Interviewer: The target is an ABM domain-containing protein, with this sequence: MKIITEIVEFNVEENLSKEEFIEIVNDLELKFHSIQSGFIDTELLYDEKSQKWIMIQHWESIEDLKSASSKMFKDSSTEKFRKALKNQTVKMNIIPQIKSWKL

The starting minibinder is: SEAEKKEMAREARKIIKELKGDYKDFKAEFEAFLKDQKKYGENDKSFIKAYQTGLVLFQSEIDGFKNLLASL

In silico complex, binder last:
């Protein structure tokens, strides 16, 4: 099965510092993503120029991504993350990986 | 390969169908929750926001799979 890359762009509510949001994401990763079948990793990026956050996630299959996605939108462990986002700023791309280099 | 693209397209179509059904159910749950909030004079803005963001994420996921399907 092809590894699937999910790229999510968003803004975070102004009342949260970067440090506070990073802690919220750490909680999300440890309590939710770490136990999802087929989850590989998450990279959290912040573009200073555009002031946008970017999450890049890798999944072992499209089915694993779908299974986790079905749970994420209501799971209690994701509630703090969902409260932190400016919901109208979310942009998501799902792209199959063609090749990777691990040197 | 052509076979891998066809398999992924089949999976994406199945996923989109399932997610649309789930979205409909999730939205109905939210509307019921809002009705209860009004009935009991409650307005938990923080929880309402979390639920709304969940719906936005759900729709974005559906759109993401639709775009993937179109690329195959």
């Amino acid at each position: 099965m092809k590894i699937i890359t999910e790229i999510v762009e968003f803004n975070v509510e102004e009342n949260l510092s970067k440090e506070e949001f990073i802690e919220i994401v750490n909680d999300l990763e440890l309590k939710f993503h770490s136990i999802q079948s087929g989850f590989i990793d998450t990279e959290l990026l912040y573009d200073e120029k555009s002031q946008k956050w970017i999450m890049i996630q890798h999944w072992e299959s499209i089915e694993d991504l779908k299974s986790a996605s079905s749970k994420m939108f209501k799971d209690s462990s994701t509630e703090k993350f969902r409260k932190a986002l400016k919901n109208q700023t979310v942009k998501m791309n799902i792209i199959p990986q063609i090749k990777s280099w691990k040197l | 390969s052509e076979a891998e693209k066809k398999e992924m397209a089949r999976e994406a179509r199945k996923i989109i169908k399932e997610l649309k059904g789930d979205y409909k159910d999730f939205k109905a749950e939210f509307e019921a929750f809002l009705k209860d909030q009004k009935k009991y004079g409650e307005n938990d803005k923080s929880f309402i926001k979390a639920y709304q963001t969940g719906l936005v994420l759900f729709q974005s996921e559906i759109d993401g799979f639709k775009n993937l399907l179109a690329s195959l």

Where do they meet?

Designer: The binder's two helices cover a hydrophobic patch that includes target Ile62, Leu65, Phe73, Met92 and Ile94, bordered by charged side chains. Every structure and binding outcome here is predicted, not measured.

Interviewer: Would ordering M8Y with E29Q give me a better binder?

Designer: No, a worse one is predicted. In binder helix 1, Tyr8 keeps methionine's contacts with target Ile4 and Pro96 and adds a hydrogen bond to the target's Lys2 backbone. Binder Gln29, however, loses glutamate's salt bridge to target Lys74. Either swap could be responsible.

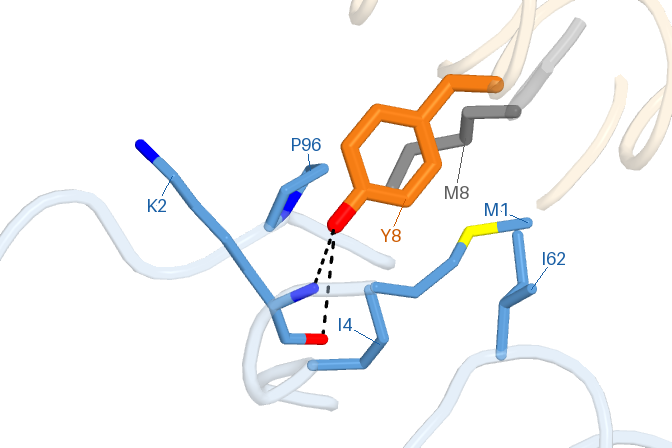
M8Y near target Lys2, Ile4 and Pro96, with the old side chain gray, the new one orange and target residues blue. Each close-up shows one of several predicted models, with close polar atoms joined by dashes; the text goes by what most predictions agree on, which may be fewer bonds.

Interviewer: What is the impact of K49N on binding strength?

Designer: Predicted strength falls sharply. In binder helix 2, Lys49 forms a salt bridge with target Glu13 and hydrogen bonds to the target backbone at Lys83 and Leu85. Asparagine bonds to target Lys83 and Asn87, but probably lacks the charge and reach this spot needs.

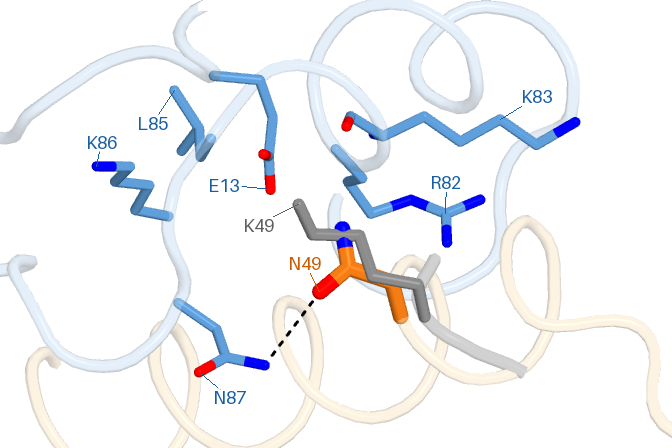
K49N near target Glu13, Lys83, Leu85 and Asn87.

Interviewer: Up, down or flat: binding after D22S?

Designer: Flat, as modelled. Asp22, in binder helix 1, only grazes target Ser70, and serine makes no lasting contact, so there seems little to lose.

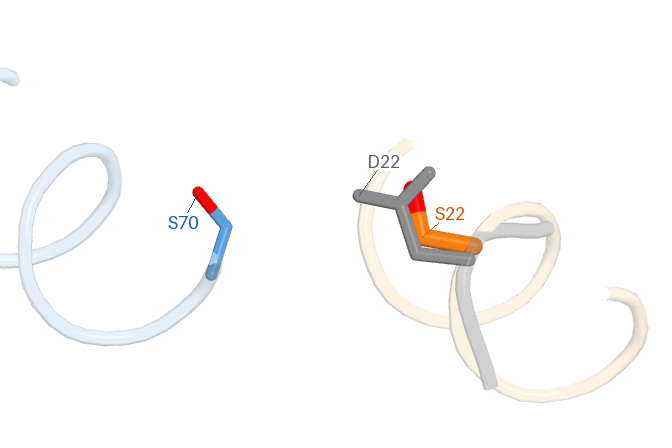
D22S beside target Ser70.

Interviewer: Does E7W sacrifice binding strength?

Designer: No, predicted strength is preserved. Glu7 in binder helix 1 has no steady partner, whereas tryptophan rests against target Glu63. That extra contact brings no clear benefit, so the starting sequence stays.

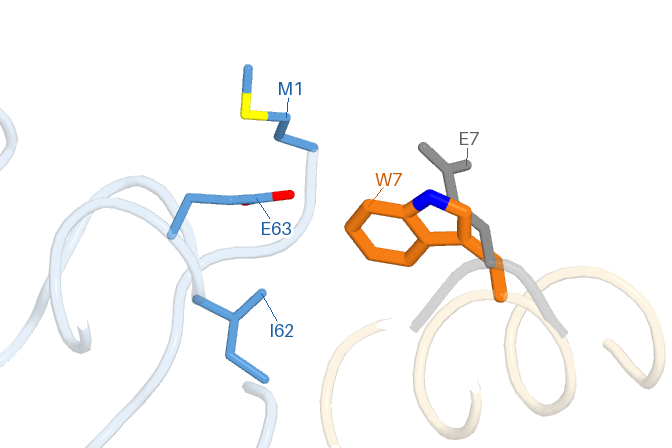
E7W near target Met1, Ile62 and Glu63.

Interviewer: Would a mutant with A50D and F65V be a better binder?

Designer: No, an equivalent one is expected. In binder helix 2, Asp50 makes a salt bridge to target Arg82, replacing alanine's backbone hydrogen bond there and its contact with target Lys83. Binder Phe65 touches target Ile62, Leu65 and Ile94, while the smaller valine reaches only Ile62. A gain may offset a loss, but the pair cannot show that.

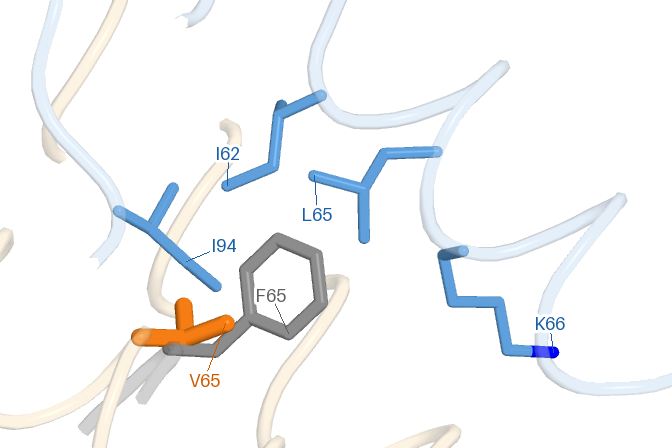
F65V near target Ile62, Leu65 and Ile94.

Interviewer: How does F47K affect binding strength?

Designer: Predicted strength increases greatly. Phe47, in binder helix 2, merely brushes target Glu79 and Lys83. Lysine lies against that glutamate and forms a salt bridge with it, so a positive charge appears to suit this polar edge better than a ring. This mutant becomes the best design so far.

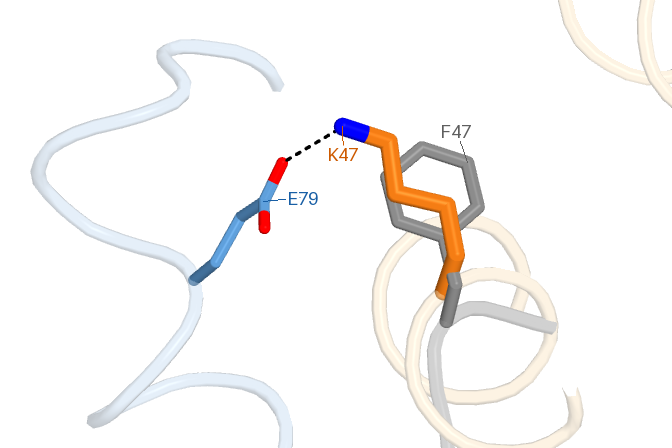
F47K beside target Glu79.

Interviewer: Up, down or flat after adding T53M and F58A?

Designer: Up, by prediction. In binder helix 2, Met53 gives up threonine's hydrogen bond to the target's Arg82 backbone, but still touches target Arg82, Leu85 and Asn87 and adds Lys86. Binder Ala58 keeps phenylalanine's contact with target Phe73 but not Ser70. Binder Asp22 and Phe26 now meet that target ring too, perhaps because room opens up, although Asp22 loses polar links it had by then formed with target Lys66 and Ser70. Both swaps carry forward, and neither can take sole credit.

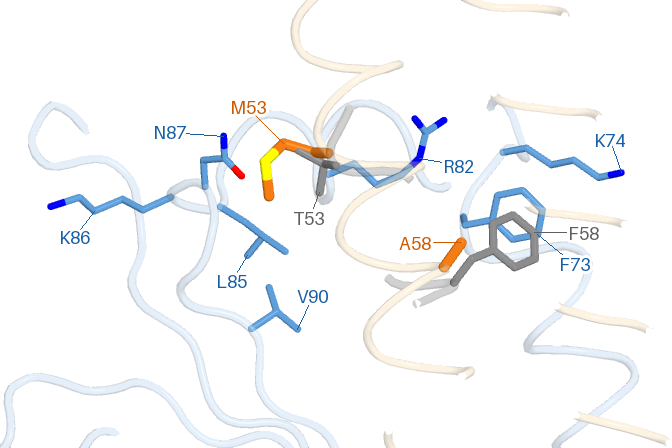
T53M and F58A near target Phe73, Arg82, Leu85, Lys86 and Asn87.

Interviewer: Does M53L sacrifice strength?

Designer: No, computed strength holds. Leucine keeps methionine's contacts with target Arg82 and Leu85 but drops Lys86 and Asn87, suggesting that those add little. The binder keeps Met53.

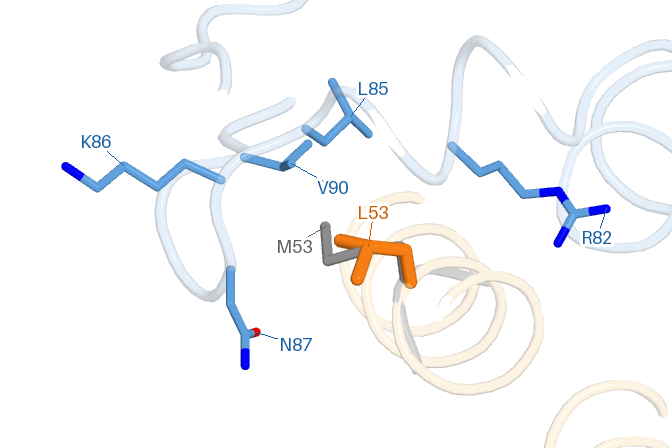
M53L near target Arg82, Leu85, Lys86 and Asn87.

Interviewer: Would ordering D22E give me a better binder than I have now?

Designer: Yes, a better one is predicted. Binder Asp22 touches only target Phe73 at this stage. Glutamate keeps that contact and adds a salt bridge to target Lys66 and a hydrogen bond to target Ser70, presumably because its extra carbon brings the charge within reach. It joins the best design so far.

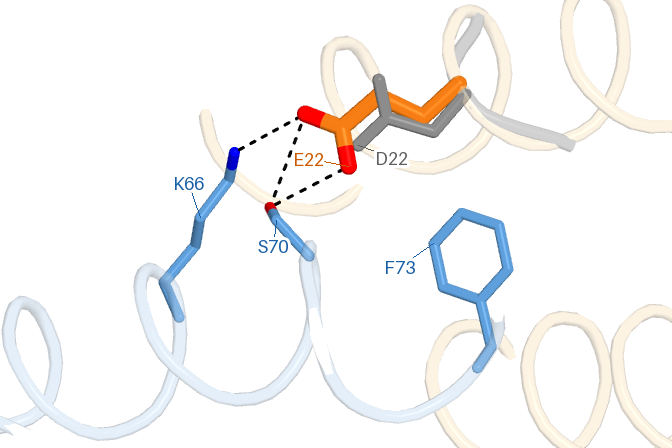
D22E near target Lys66, Ser70 and Phe73.

Interviewer: What does E22N do to binding strength?

Designer: Modelled strength decreases. Asparagine still touches target Phe73 but loses glutamate's links to target Lys66 and Ser70, plausibly because it is shorter and neutral. The salt bridge from binder Lys47 to target Glu79 also disappears.

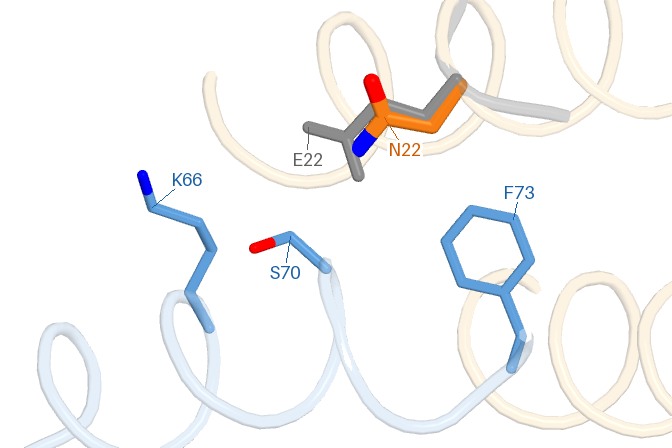
E22N near target Lys66, Ser70 and Phe73.

Interviewer: Is binding up, down or flat after E11K?

Designer: Flat, in the prediction. Glu11, in binder helix 1, touches target Ile62 and sits near the like charge of target Glu63. Lysine keeps the former and makes a salt bridge with the latter. That looks favorable, so the contacts don't explain the result. The binder keeps Glu11.

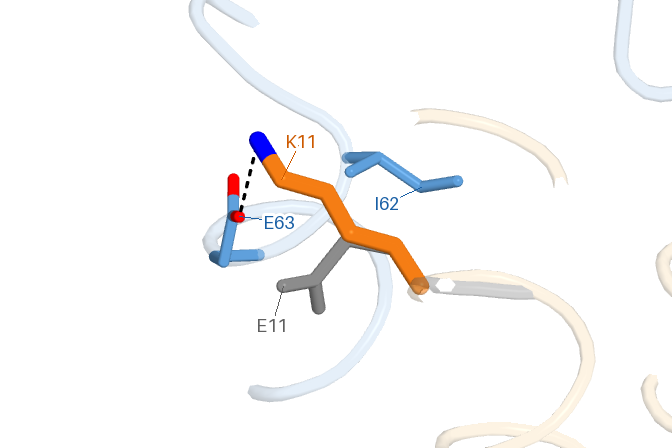
E11K near target Ile62 and Glu63.

Interviewer: Does F26I cost binding strength?

Designer: Yes, a loss is predicted. Phe26, in binder helix 1, lies against target Phe73 and Lys74, while isoleucine reaches only Phe73. Binder Glu22 also slips off that target ring. The broad aromatic side chain probably fits this surface better.

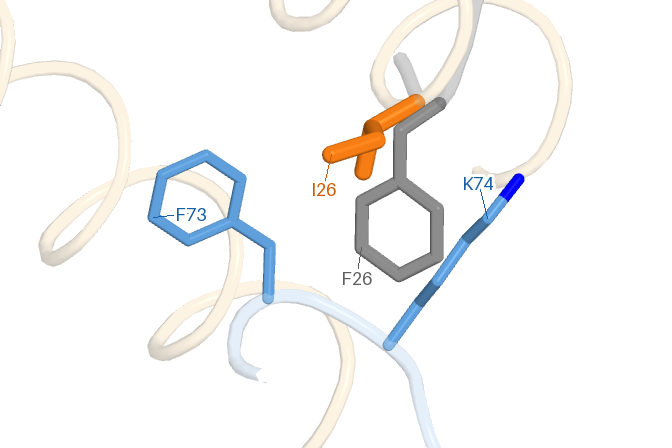
F26I near target Phe73 and Lys74.

Interviewer: Would N67I give me a better binder?

Designer: No, it is computed to be equivalent. Asn67, late in binder helix 2, hardly reaches target Met92, and isoleucine only skims target Met92 and Asn93. The position seems too peripheral for added hydrophobicity to help.

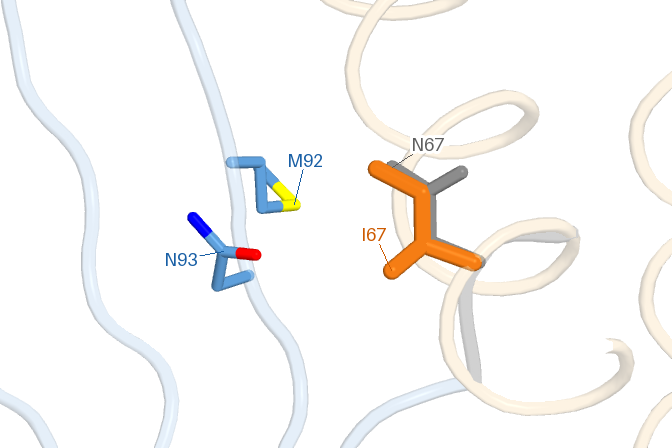
N67I near target Met92 and Asn93.

Interviewer: Identify the impact of G54I.

Designer: Predicted binding strength drops steeply. Gly54, in binder helix 2, makes only faint contact with target Phe73 and Arg82. Isoleucine presses against both, while binder Glu22 loses its packing with target Ser70 and Phe73, and binder Glu18 its packing with target Lys66. The added bulk likely disturbs the close fit around it.

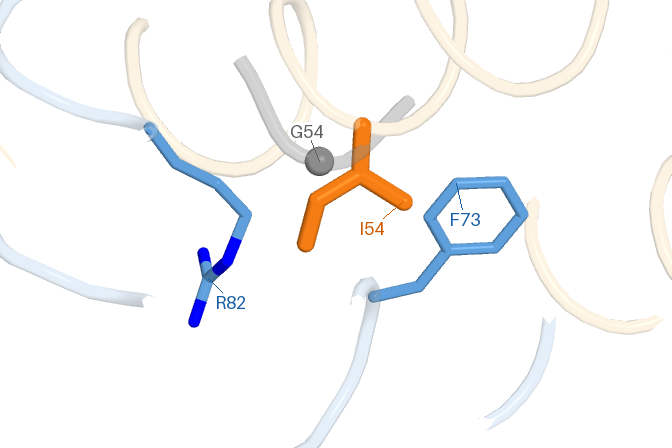
G54I near target Phe73 and Arg82.

Interviewer: Up, down or flat with E22V?

Designer: Down, as modelled. Valine retains the contact with target Phe73 but cannot make glutamate's polar bonds to target Lys66 and Ser70. As with asparagine, touching the ring alone seems insufficient.

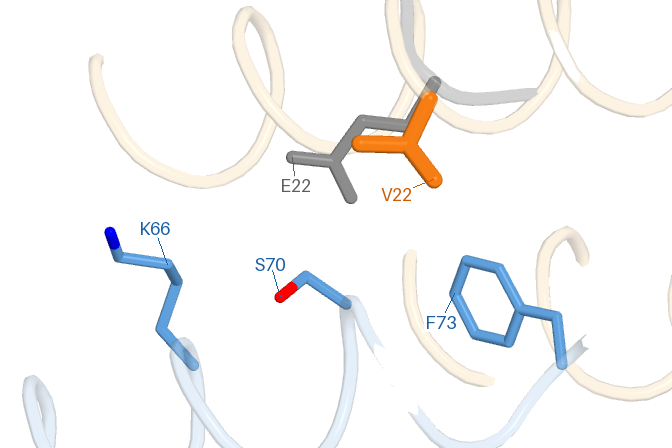
E22V near target Lys66, Ser70 and Phe73.

Interviewer: Does F26R sacrifice binding strength?

Designer: Yes, weaker binding is expected. Arginine touches target Phe73 and Lys74, as phenylalanine does, but brings a positive charge near target Arg82. Binder Lys47 also loses its salt bridge, and binder Leu57 its contact with target Phe73. Repulsion may compound the loss of the aromatic ring.

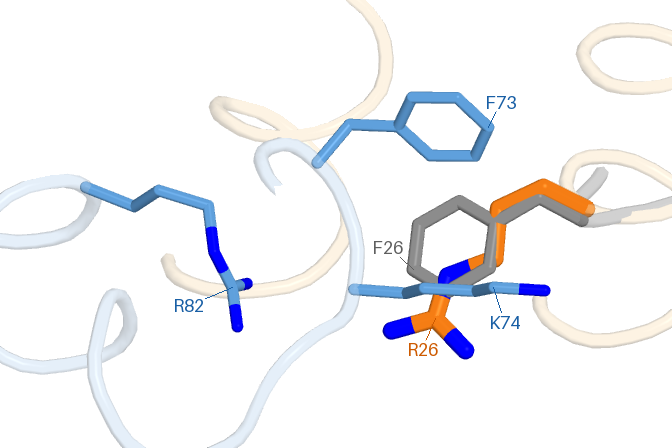
F26R near target Phe73, Lys74 and Arg82.

Interviewer: Which design comes out best overall?

Designer: The one carrying D22E, F47K, T53M and F58A. Its interface is modelled with confidence, and it is predicted to bind far better than the start: SEAEKKEMAREARKIIKELKGEYKDFKAEFEAFLKDQKKYGENDKSKIKAYQMGLVLAQSEIDGFKNLLASL

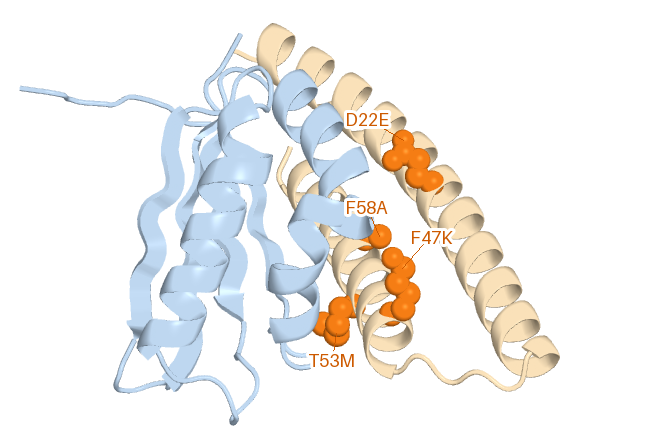
The final complex, with the target pale blue, the binder pale orange and side chains that differ from the start as orange spheres.

Interviewer: What does this target want from a binder?

Designer: The predictions favor long, complementary charges around the hydrophobic patch: binder Lys47 for target Glu79, binder Lys49 for target Glu13, and binder Glu22 for target Lys66 and Ser70. Not every salt bridge helps, as binder position 11 shows.

Around target Phe73, they favor an aromatic ring at binder position 26 and glycine at 54. Binder Met53 and Ala58 are favored as a pair, with leucine about as good at 53. Binder Ile15, Leu57 and Phe65 cover more of the hydrophobic surface, though no mutant isolates their contributions.

On the binder, the predictions argue against bulk at 54, shorter neutral side chains at 22 or 49, and trading the ring at 26 for a branched or positively charged side chain.